# Mutations in a minibinder against a DUF4332 domain-containing protein

The target is a DUF4332 domain-containing protein from Candidatus Woesearchaeota.

Target sequence: MNILKINTLAEAEKAMKEIGVSTEGIEQMKKKAIHKVIKLKGLDIRAANILKQQILSIGGDLACSKKASMLKGNKTDAILMGTLKQYEQLIPKLEKQPYGLQKIKEKLKSILI

Starting binder sequence: GSEEDEEEAREFERNLEEYVEYLRESGMSFEEILRLARRLFVEFRDYLPSSSSSSVREEARRFLRRLVRRLRRLQ

Modelled complex:
């Protein structure tokens, strides 16, 4: 077995084509091969905990300060972790969430383009 | 368990109740609130020293059950 370094959708597509994955299969799977670690600054602690719950439900994760996990203070920086497919799935989960999560949703959409 | 652990637990419980009530009033579903509350509770309990008394841990479990029961009634 070999570890691949796949950083772009084009690289994922090439690797999948080389092993004979169908065009339809590549379209469904290529976003699962690209992991992005996203830093969020000054996030409301209530937004951070909601966002963590939503991304956890689809297999990603979010790191925030210990104080935010204890519901202390107002703000936390955060590190969001997931594949592009997980971020695509996250976007509809943020449609009606409070605490400024709409702005995060819009930024995630721009990363997926 | 020290007095600091007990006070920390009460502070967390107050913060969690306030947050859960706000989420409920904002229209978040019962199931989402429950999953969030249970995760935050587990994370808090993981911060308690292993030397914390069993009574502090058991009271924390009773708190969570009361919170869940209250949320279920209000839904």
């Amino acid at each position: 077995m070999n570890i691949l370094k796949i950083n772009t959708l084009a690289e994922a597509e090439k690797a999948m084509k080389e092993i004979g994955v169908s065009t339809e299969g590549i379209e469904q799977m290529k976003k699962k091969a690209i992991h992005k670690v996203i830093k969020l600054k000054g996030l409301d602690i209530r937004a951070a905990n909601i966002l963590k719950q939503q991304i956890l439900s689809i297999g990603g994760d979010l790191a925030c300060s210990k104080k935010a996990s204890m519901l202390k203070g107002n703000k936390t920086d955060a590190i969001l972790m997931g594949t592009l497919k997980q971020y695509e799935q996250l976007i509809p989960k943020l449609e009606k969430q409070p605490y400024g999560l709409q702005k995060i949703k819009e930024k995630l959409k721009s990363i997926l383009i | 368990g020290s007095e600091e652990d007990e006070e920390e637990a009460r502070e967390f419980e107050r913060n969690l109740e306030e947050y859960v009530e706000y989420l409920r009033e904002s229209g978040m579903s019962f199931e989402e609130i429950l999953r969030l509350a249970r995760r935050l509770f587990v994370e808090f309990r993981d911060y308690l020293p292993s030397s914390s008394s069993s009574s502090v841990r058991e009271e924390a479990r009773r708190f969570l059950r009361r919170l869940v029961r209250r949320l279920r009634r209000l839904q």

Every structure and effect reported here rests on a computational prediction of the interface rather than on measurement.

(1) If the binder undergoes Leu16→Pro, its complex with the target is predicted to form far less readily. Leu16, in the binder's first helix, rests against target Leu71, whereas the mutant has no reliably modelled position on the target. Proline lacks both leucine's reach and the backbone NH that a helix uses for hydrogen bonding, so it probably disturbs the helix along with the contact. The starting design remains the incumbent, the best design so far.

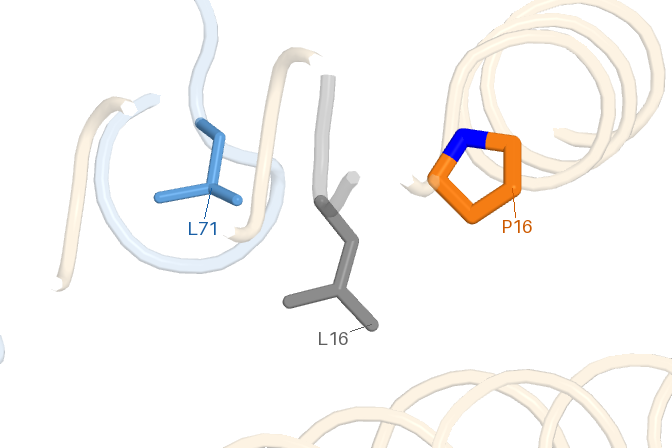
Leu16→Pro laid onto the earlier design's pose near target Leu71, with the old side chain gray, the new one orange and the target residue blue. Here and below, any dashes link polar atoms that lie close in one sampled model; the text counts only contacts that most of the models share.

(2) For this binder, Tyr22→Glu is predicted to help binding. Tyr22, in the first helix, lies against target Tyr99. The glutamate hydrogen-bonds to that tyrosine and adds a salt bridge to target Arg46, which suggests that an acidic group suits this pair of neighbors better than an aromatic ring does. The mutant becomes the incumbent.

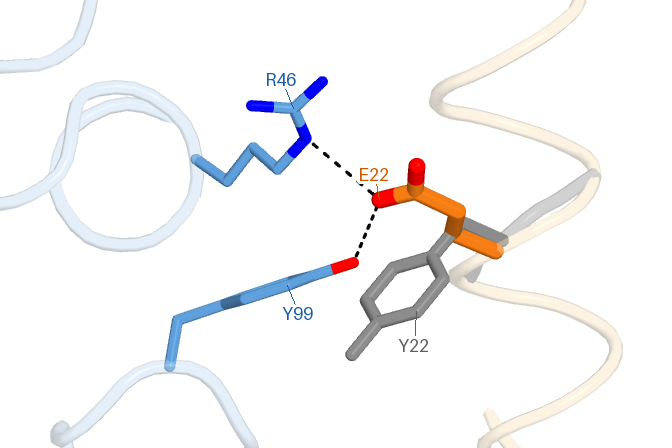
Tyr22→Glu with target Arg46 and Tyr99.

(3) The Leu36→Val variant is modelled as a roughly affinity-neutral change. Leu36, in the second helix, contacts target Ile50 and Gln53, and the shorter valine keeps only Gln53. Binder Arg35 also comes to rest against that glutamine, perhaps offsetting the loss. The incumbent keeps its leucine.

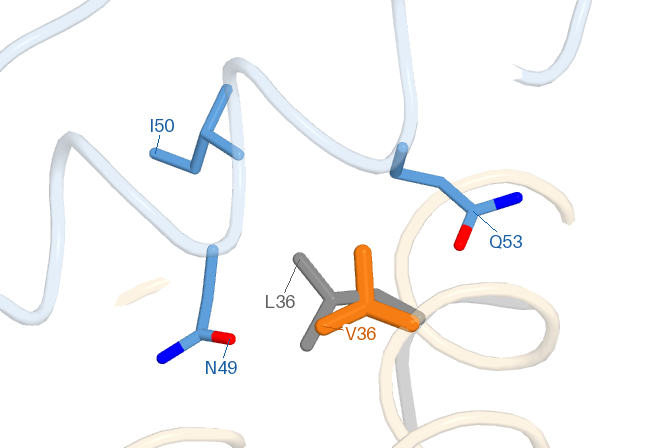
Leu36→Val with target Asn49, Ile50 and Gln53.

(4) With Glu18→Pro, the complex is expected to form less readily. Glu18 only grazes target Arg46, and proline makes no lasting contact. Among the shifts elsewhere, binder Glu22 loses its salt bridge to target Arg46, and binder Leu40 leaves target Asn49. Proline may distort the first helix even from a peripheral position. The mutation is dropped.

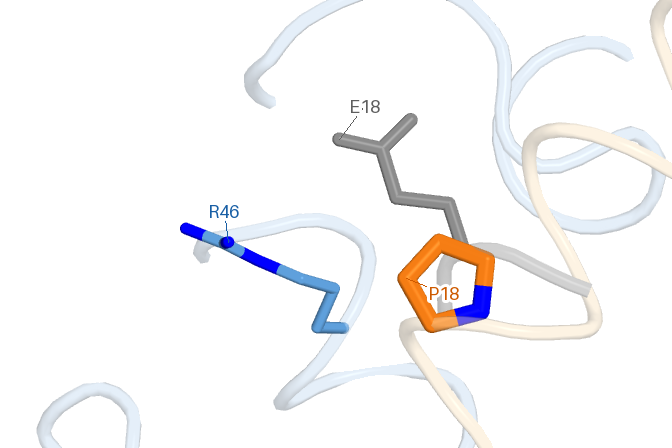
Glu18→Pro with target Arg46.

(5) Together, Leu36→Phe and Leu40→Met are predicted to hinder binding severely. Both lie in the second helix. Phe36 trades target Ile50 for Asn49 while keeping Gln53, and Met40 adds target Ser69 to the existing Asn49 and Leu71 contacts. Target Ile50 loses binder Met28 but gains binder Tyr19. Crowding by the larger ring is possible, but these contacts do not explain so large a decline. Neither mutation is kept.

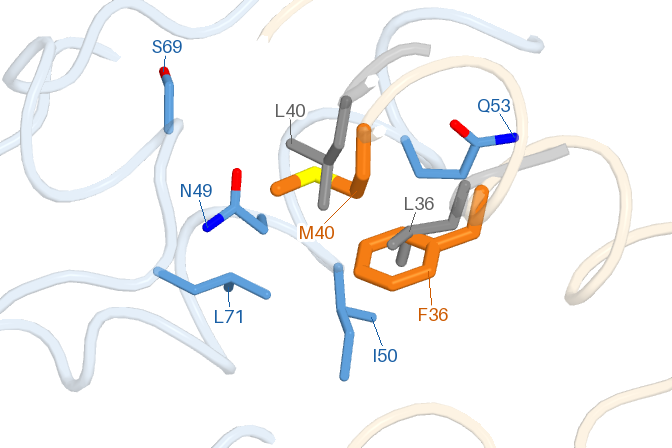
Leu36→Phe and Leu40→Met with target Asn49, Ile50, Gln53, Ser69 and Leu71.

(6) The combination of Glu18→Met, Tyr19→Asn and Glu32→Met is computed to be strongly affinity-reducing. No dependable binding arrangement emerges. In the incumbent, both glutamates merely brush the target, whereas Tyr19, in the first helix, hydrogen-bonds to the backbone of target Arg46 and lies against Arg46, Asn49 and Leu71. Loss of that ring is a plausible cause, although this mutant does not isolate it. The incumbent stands.

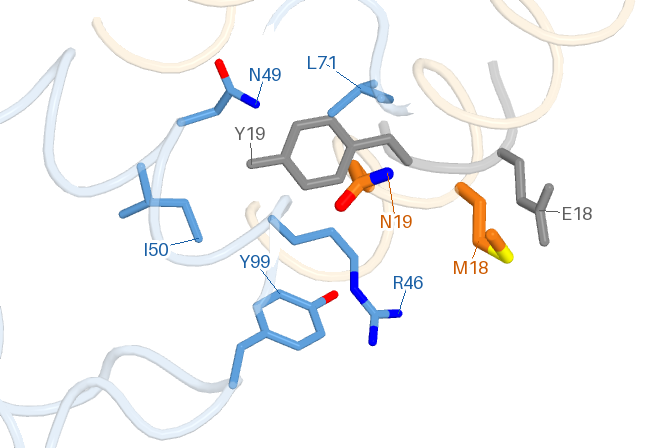
Tyr19→Asn and Glu18→Met with target Arg46, Asn49, Ile50, Leu71 and Tyr99.

(7) If the binder takes on Glu11→Gln and Leu40→Glu, the complex is predicted to form far less readily. The mutant cannot be placed on the target with confidence. Glutamine removes the charge behind Glu11's salt bridge to target Lys72, while glutamate puts a charge where Leu40 meets target Asn49 and Leu71. Burying a carboxylate beside a leucine is generally costly, but either mutation could contribute. Both are discarded.

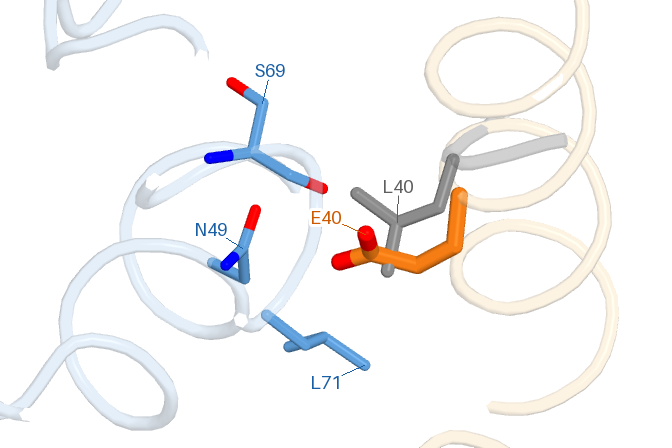
Leu40→Glu with target Asn49, Ser69 and Leu71.

(8) For this binder, Tyr19→Phe with Tyr47→Leu is predicted to be about binding-neutral. Phe19 gives up the hydrogen bond to the backbone of target Arg46, but retains the ring's packing and adds target Ile50 and Tyr99. Leu47, in the second helix, meets target Lys66 and Met70 as the tyrosine does. The ring at position 19 thus seems to matter more than its hydroxyl. The incumbent is unchanged.

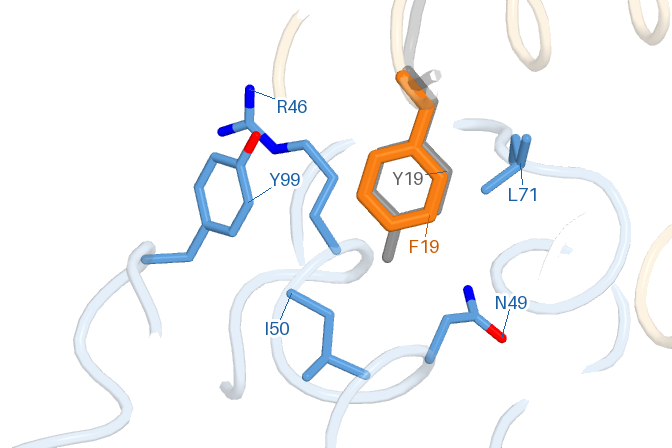
Tyr19→Phe with target Arg46, Asn49, Ile50, Leu71 and Tyr99.

(9) The variant carrying Glu11→Asp and Phe12→His is modelled as affinity-reducing. Both positions lie in the first helix. Aspartate keeps the charge but loses the salt bridge to target Lys72, presumably through shorter reach. The more polar histidine only skims target Met70 and Leu71, where phenylalanine sits against Met70. Either loss may matter, and a new contact between binder Ser26 and target Pro98 does not compensate. The pair is not retained.

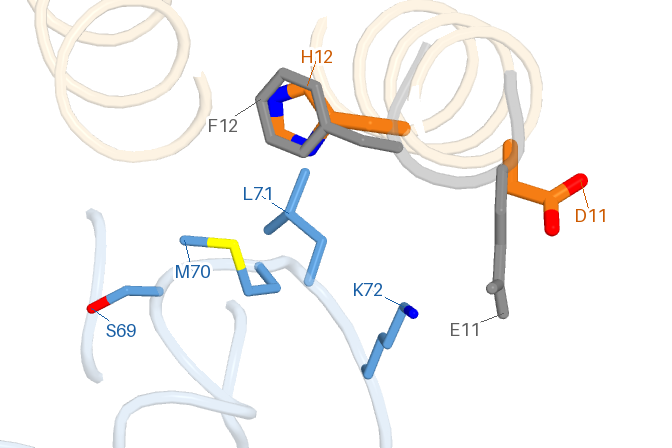
Glu11→Asp and Phe12→His with target Ser69, Met70, Leu71 and Lys72.

(10) After Glu22→Lys and Leu23→Arg, the complex is expected to form much less readily. Its modelled geometry becomes uncertain. Lysine reverses the charge that pairs with target Arg46, and arginine replaces a hydrophobic contact with target Ile50. Two new positive charges on this turn of the first helix probably repel the target arginine, though their shares cannot be separated. The incumbent stays.

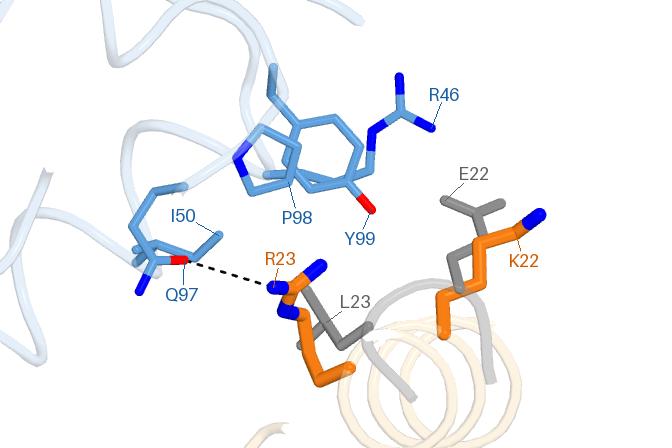
Glu22→Lys and Leu23→Arg with target Arg46, Ile50, Gln97, Pro98 and Tyr99.

(11) In combination, Phe12→Val, Asn15→Phe and Tyr19→Ser are predicted to hinder binding greatly. No trustworthy placement results. In the incumbent, Phe12 covers target Met70, Asn15 hydrogen-bonds to the backbone of target Leu71, and Tyr19 spans target Arg46, Asn49 and Leu71. Removing two rings and exchanging a hydrogen-bonding amide for a bulky group likely undoes much of the first helix's fit. None of the three is carried forward.

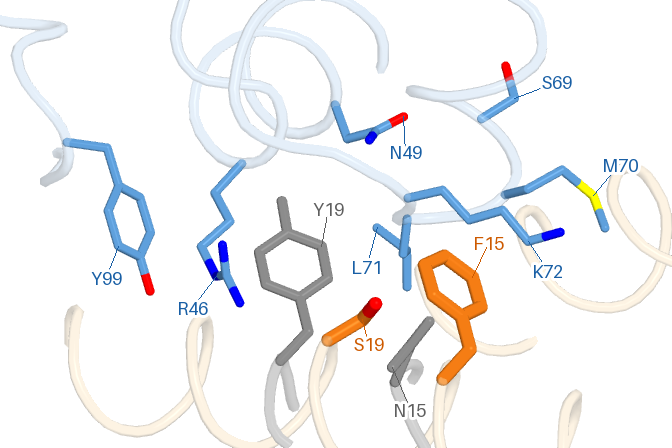
Asn15→Phe and Tyr19→Ser laid onto the earlier design's pose, with target Arg46, Asn49, Met70 and Leu71 among the residues drawn.

(12) The variant with Ser26→Arg and Val56→Ile is computed to be affinity-enhancing. Ser26, late in the first helix, scarcely reaches target Pro98, whereas the long arginine lies against both Pro98 and Tyr99. Binder Leu23 leaves target Ile50, and binder Leu36 replaces Leu40 against target Asn49. Position 56, in the third helix, has no steady target contact before or after. The arginine offers the more direct explanation, but an internal effect of isoleucine is not excluded. Both mutations enter the incumbent.

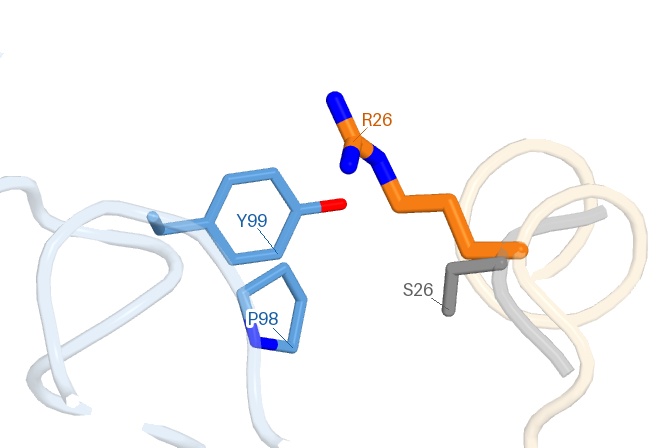
Ser26→Arg with target Pro98 and Tyr99.

(13) If the binder undergoes Arg39→Glu and Glu43→Lys, the complex is predicted to form far less readily. Arg39, in the second helix, hydrogen-bonds to target Gln53 and the Asn49 backbone, and runs alongside target Lys52 and Leu56. Glu39 keeps only faint contact with Gln53 and Leu56. Lys43 replaces a marginally engaged glutamate and brings a positive charge near target Lys52. Lost hydrogen bonds and repulsion probably outweigh the contacts gained elsewhere, and the swap is rejected.

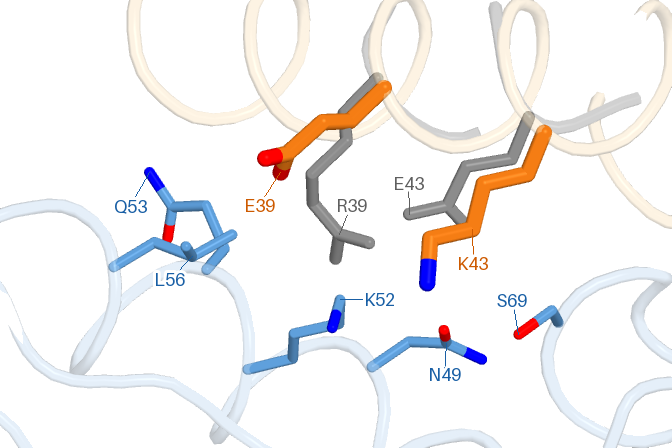
Arg39→Glu and Glu43→Lys with target Asn49, Lys52, Gln53, Leu56 and Ser69.

(14) For this binder, Leu23→Ser with Leu36→Val is predicted to help binding. Leu23 by now rests on target Tyr99, and serine hydrogen-bonds to that residue through both backbone and side chain. Val36 keeps target Asn49 and Gln53 and adds Ile50. Among other adjustments, binder Asn15 gains a hydrogen bond to the target Met70 backbone, while binder Tyr19 loses its bond to target Arg46. Valine alone is about neutral in mutant 3, which points to serine or the pairing, although the background differs. This mutant becomes the incumbent.

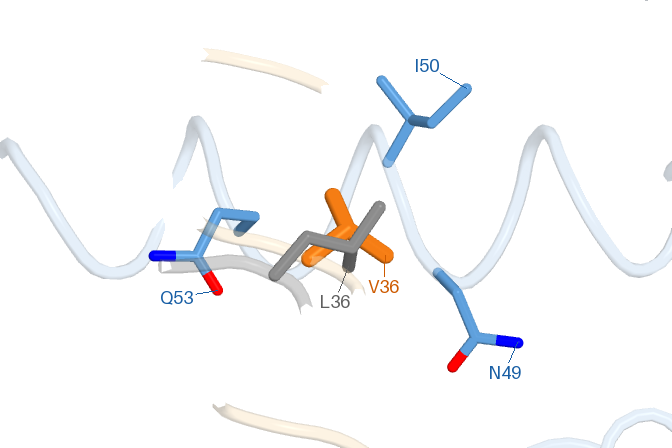
Leu36→Val with target Asn49, Ile50 and Gln53.

(15) The Ser23→Pro and Met28→Pro variant is modelled as sharply affinity-reducing. It has no well-defined position on the target. Pro23 removes the hydroxyl that bonds to target Tyr99 and may bend the first helix. Pro28 restricts the following loop and removes a flexible side chain that reaches target Ile50 and Pro98. Either could account for the decline, and neither is kept.

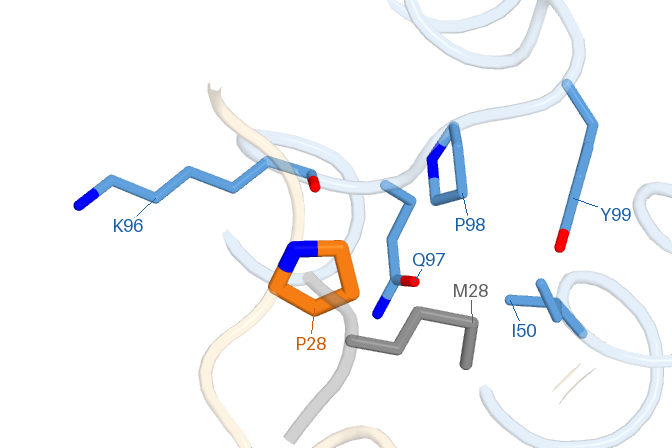
Met28→Pro with target Ile50, Lys96, Gln97, Pro98 and Tyr99.

(16) With Arg39→Gln alone, the complex is expected to form far less readily. The binder is no longer placed reliably. Glutamine can hydrogen-bond, but it is shorter and uncharged, and probably cannot reproduce arginine's links to both target Gln53 and the Asn49 backbone. In this background the arginine appears important, and the incumbent retains it.

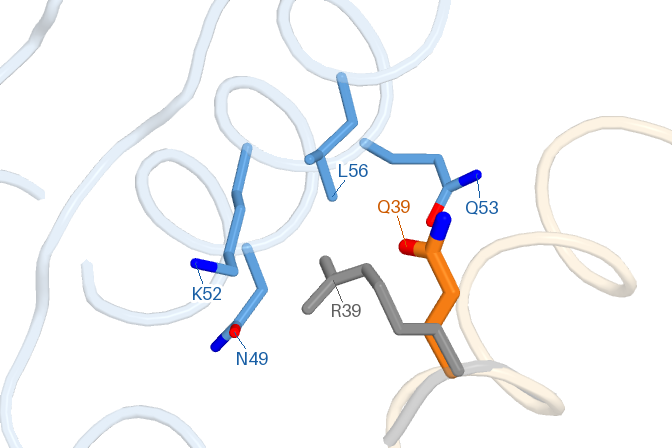
Arg39→Gln laid onto the earlier design's pose, with target Asn49, Lys52, Gln53 and Leu56.

(17) Together, Glu32→Asp, Arg35→Ala and Glu43→Asp are predicted to help binding. All three shorten side chains on the second helix. Asp32 preserves a hydrogen bond to target Gln97, and Ala35 still meets target Gln53. Asp43 just brushes target Ser69, where glutamate also grazes Lys52. Binder Glu11 loses its salt bridge to target Lys72. The contacts offer no clear reason for the gain. All three mutations pass into the incumbent.

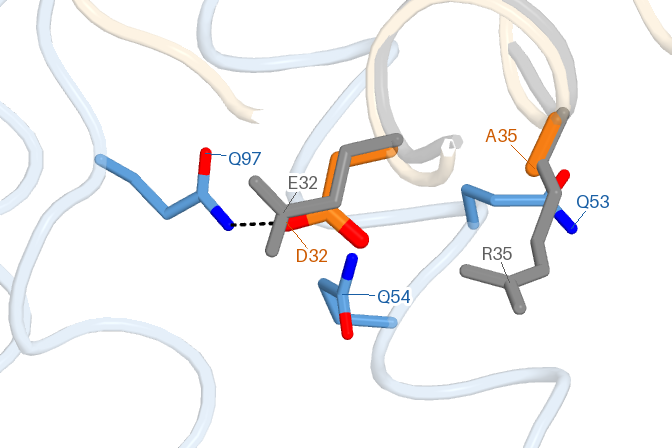
Glu32→Asp and Arg35→Ala with target Gln53, Gln54 and Gln97.

(18) The variant combining Asn15→Leu and Arg39→Gln is computed to be strongly affinity-reducing. No convincing arrangement of the complex is found. Leucine cannot make Asn15's side-chain hydrogen bonds to the backbone of target Met70 and Leu71, and glutamine may fall short of the target Asn49 backbone. Polar contacts on both helices are thus plausibly weakened at once. The incumbent holds.

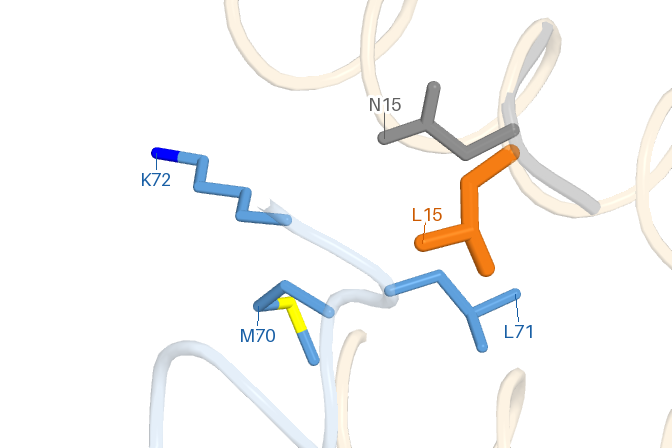
Asn15→Leu laid onto the earlier design's pose, with target Met70, Leu71 and Lys72.

(19) If the binder undergoes Tyr19→Phe and Arg39→Gln, the complex is predicted to form about as readily. Phe19 keeps the contacts with target Arg46, Ile50 and Leu71. Gln39 loses arginine's hydrogen bonds but lies against target Gln53 and Leu56, and no longer holds a like charge near target Lys52. Binder Glu8 and Glu11 gain salt bridges to target Lys66 and Lys72, respectively, while binder Tyr47 leaves target Met70. Better electrostatics may compensate, though the contrast with mutants 16 and 18 is not fully explained. The pair is not adopted.

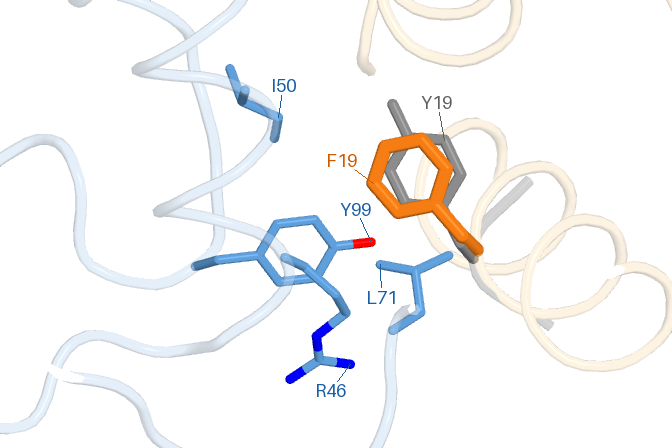
Tyr19→Phe with target Arg46, Ile50, Leu71 and Tyr99.

The best design overall is mutant 17, which carries Tyr22→Glu, Leu23→Ser, Ser26→Arg, Glu32→Asp, Arg35→Ala, Leu36→Val, Glu43→Asp and Val56→Ile. Its interface is modelled with confidence, and its predicted binding is far better than that of the starting design.

Final binder sequence: GSEEDEEEAREFERNLEEYVEESRERGMSFEDILAVARRLFVDFRDYLPSSSSSSIREEARRFLRRLVRRLRRLQ

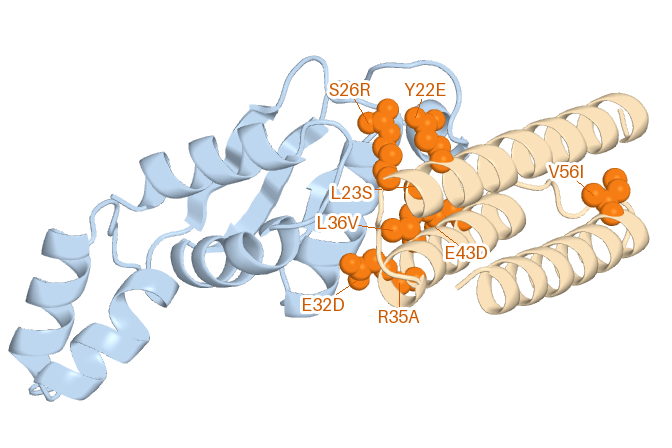
The final complex, with the target pale blue, the binder pale orange and the side chains that differ from the start as orange spheres.

The predictions favor a binder that covers target Ile50, Met70 and Leu71 with nonpolar groups. These include an aromatic ring at binder position 19, either tyrosine or phenylalanine, a modest aliphatic residue at 36 and leucine at 40. Binder Phe12, Phe44 and Tyr47 gather around target Met70, although leucine appears acceptable at 47 and position 44 is untested. Binder Met28 links target Ile50 and Pro98.

Around this packing, they favor glutamate at binder position 22 facing target Arg46, the only gain traced to a single mutation. A small hydrogen-bonding residue at 23 and a long side chain at 26 appear to suit the target loop bearing Pro98 and Tyr99, and shorter residues at 32, 35 and 43 are favored as a group. Binder Asn15 and Arg39 supply hydrogen bonds to the target backbone. Arginine is the safer choice at 39, since glutamine is tolerated only in the mutant that also carries Phe19.

The predictions disfavor proline in the first helix. They also disfavor combinations that put positive charges at binder positions 22 and 23, swap the charges at 39 and 43, replace the ring at 19 with a small polar group, remove Phe12 or Asn15, enlarge position 36 or place an acid at 40.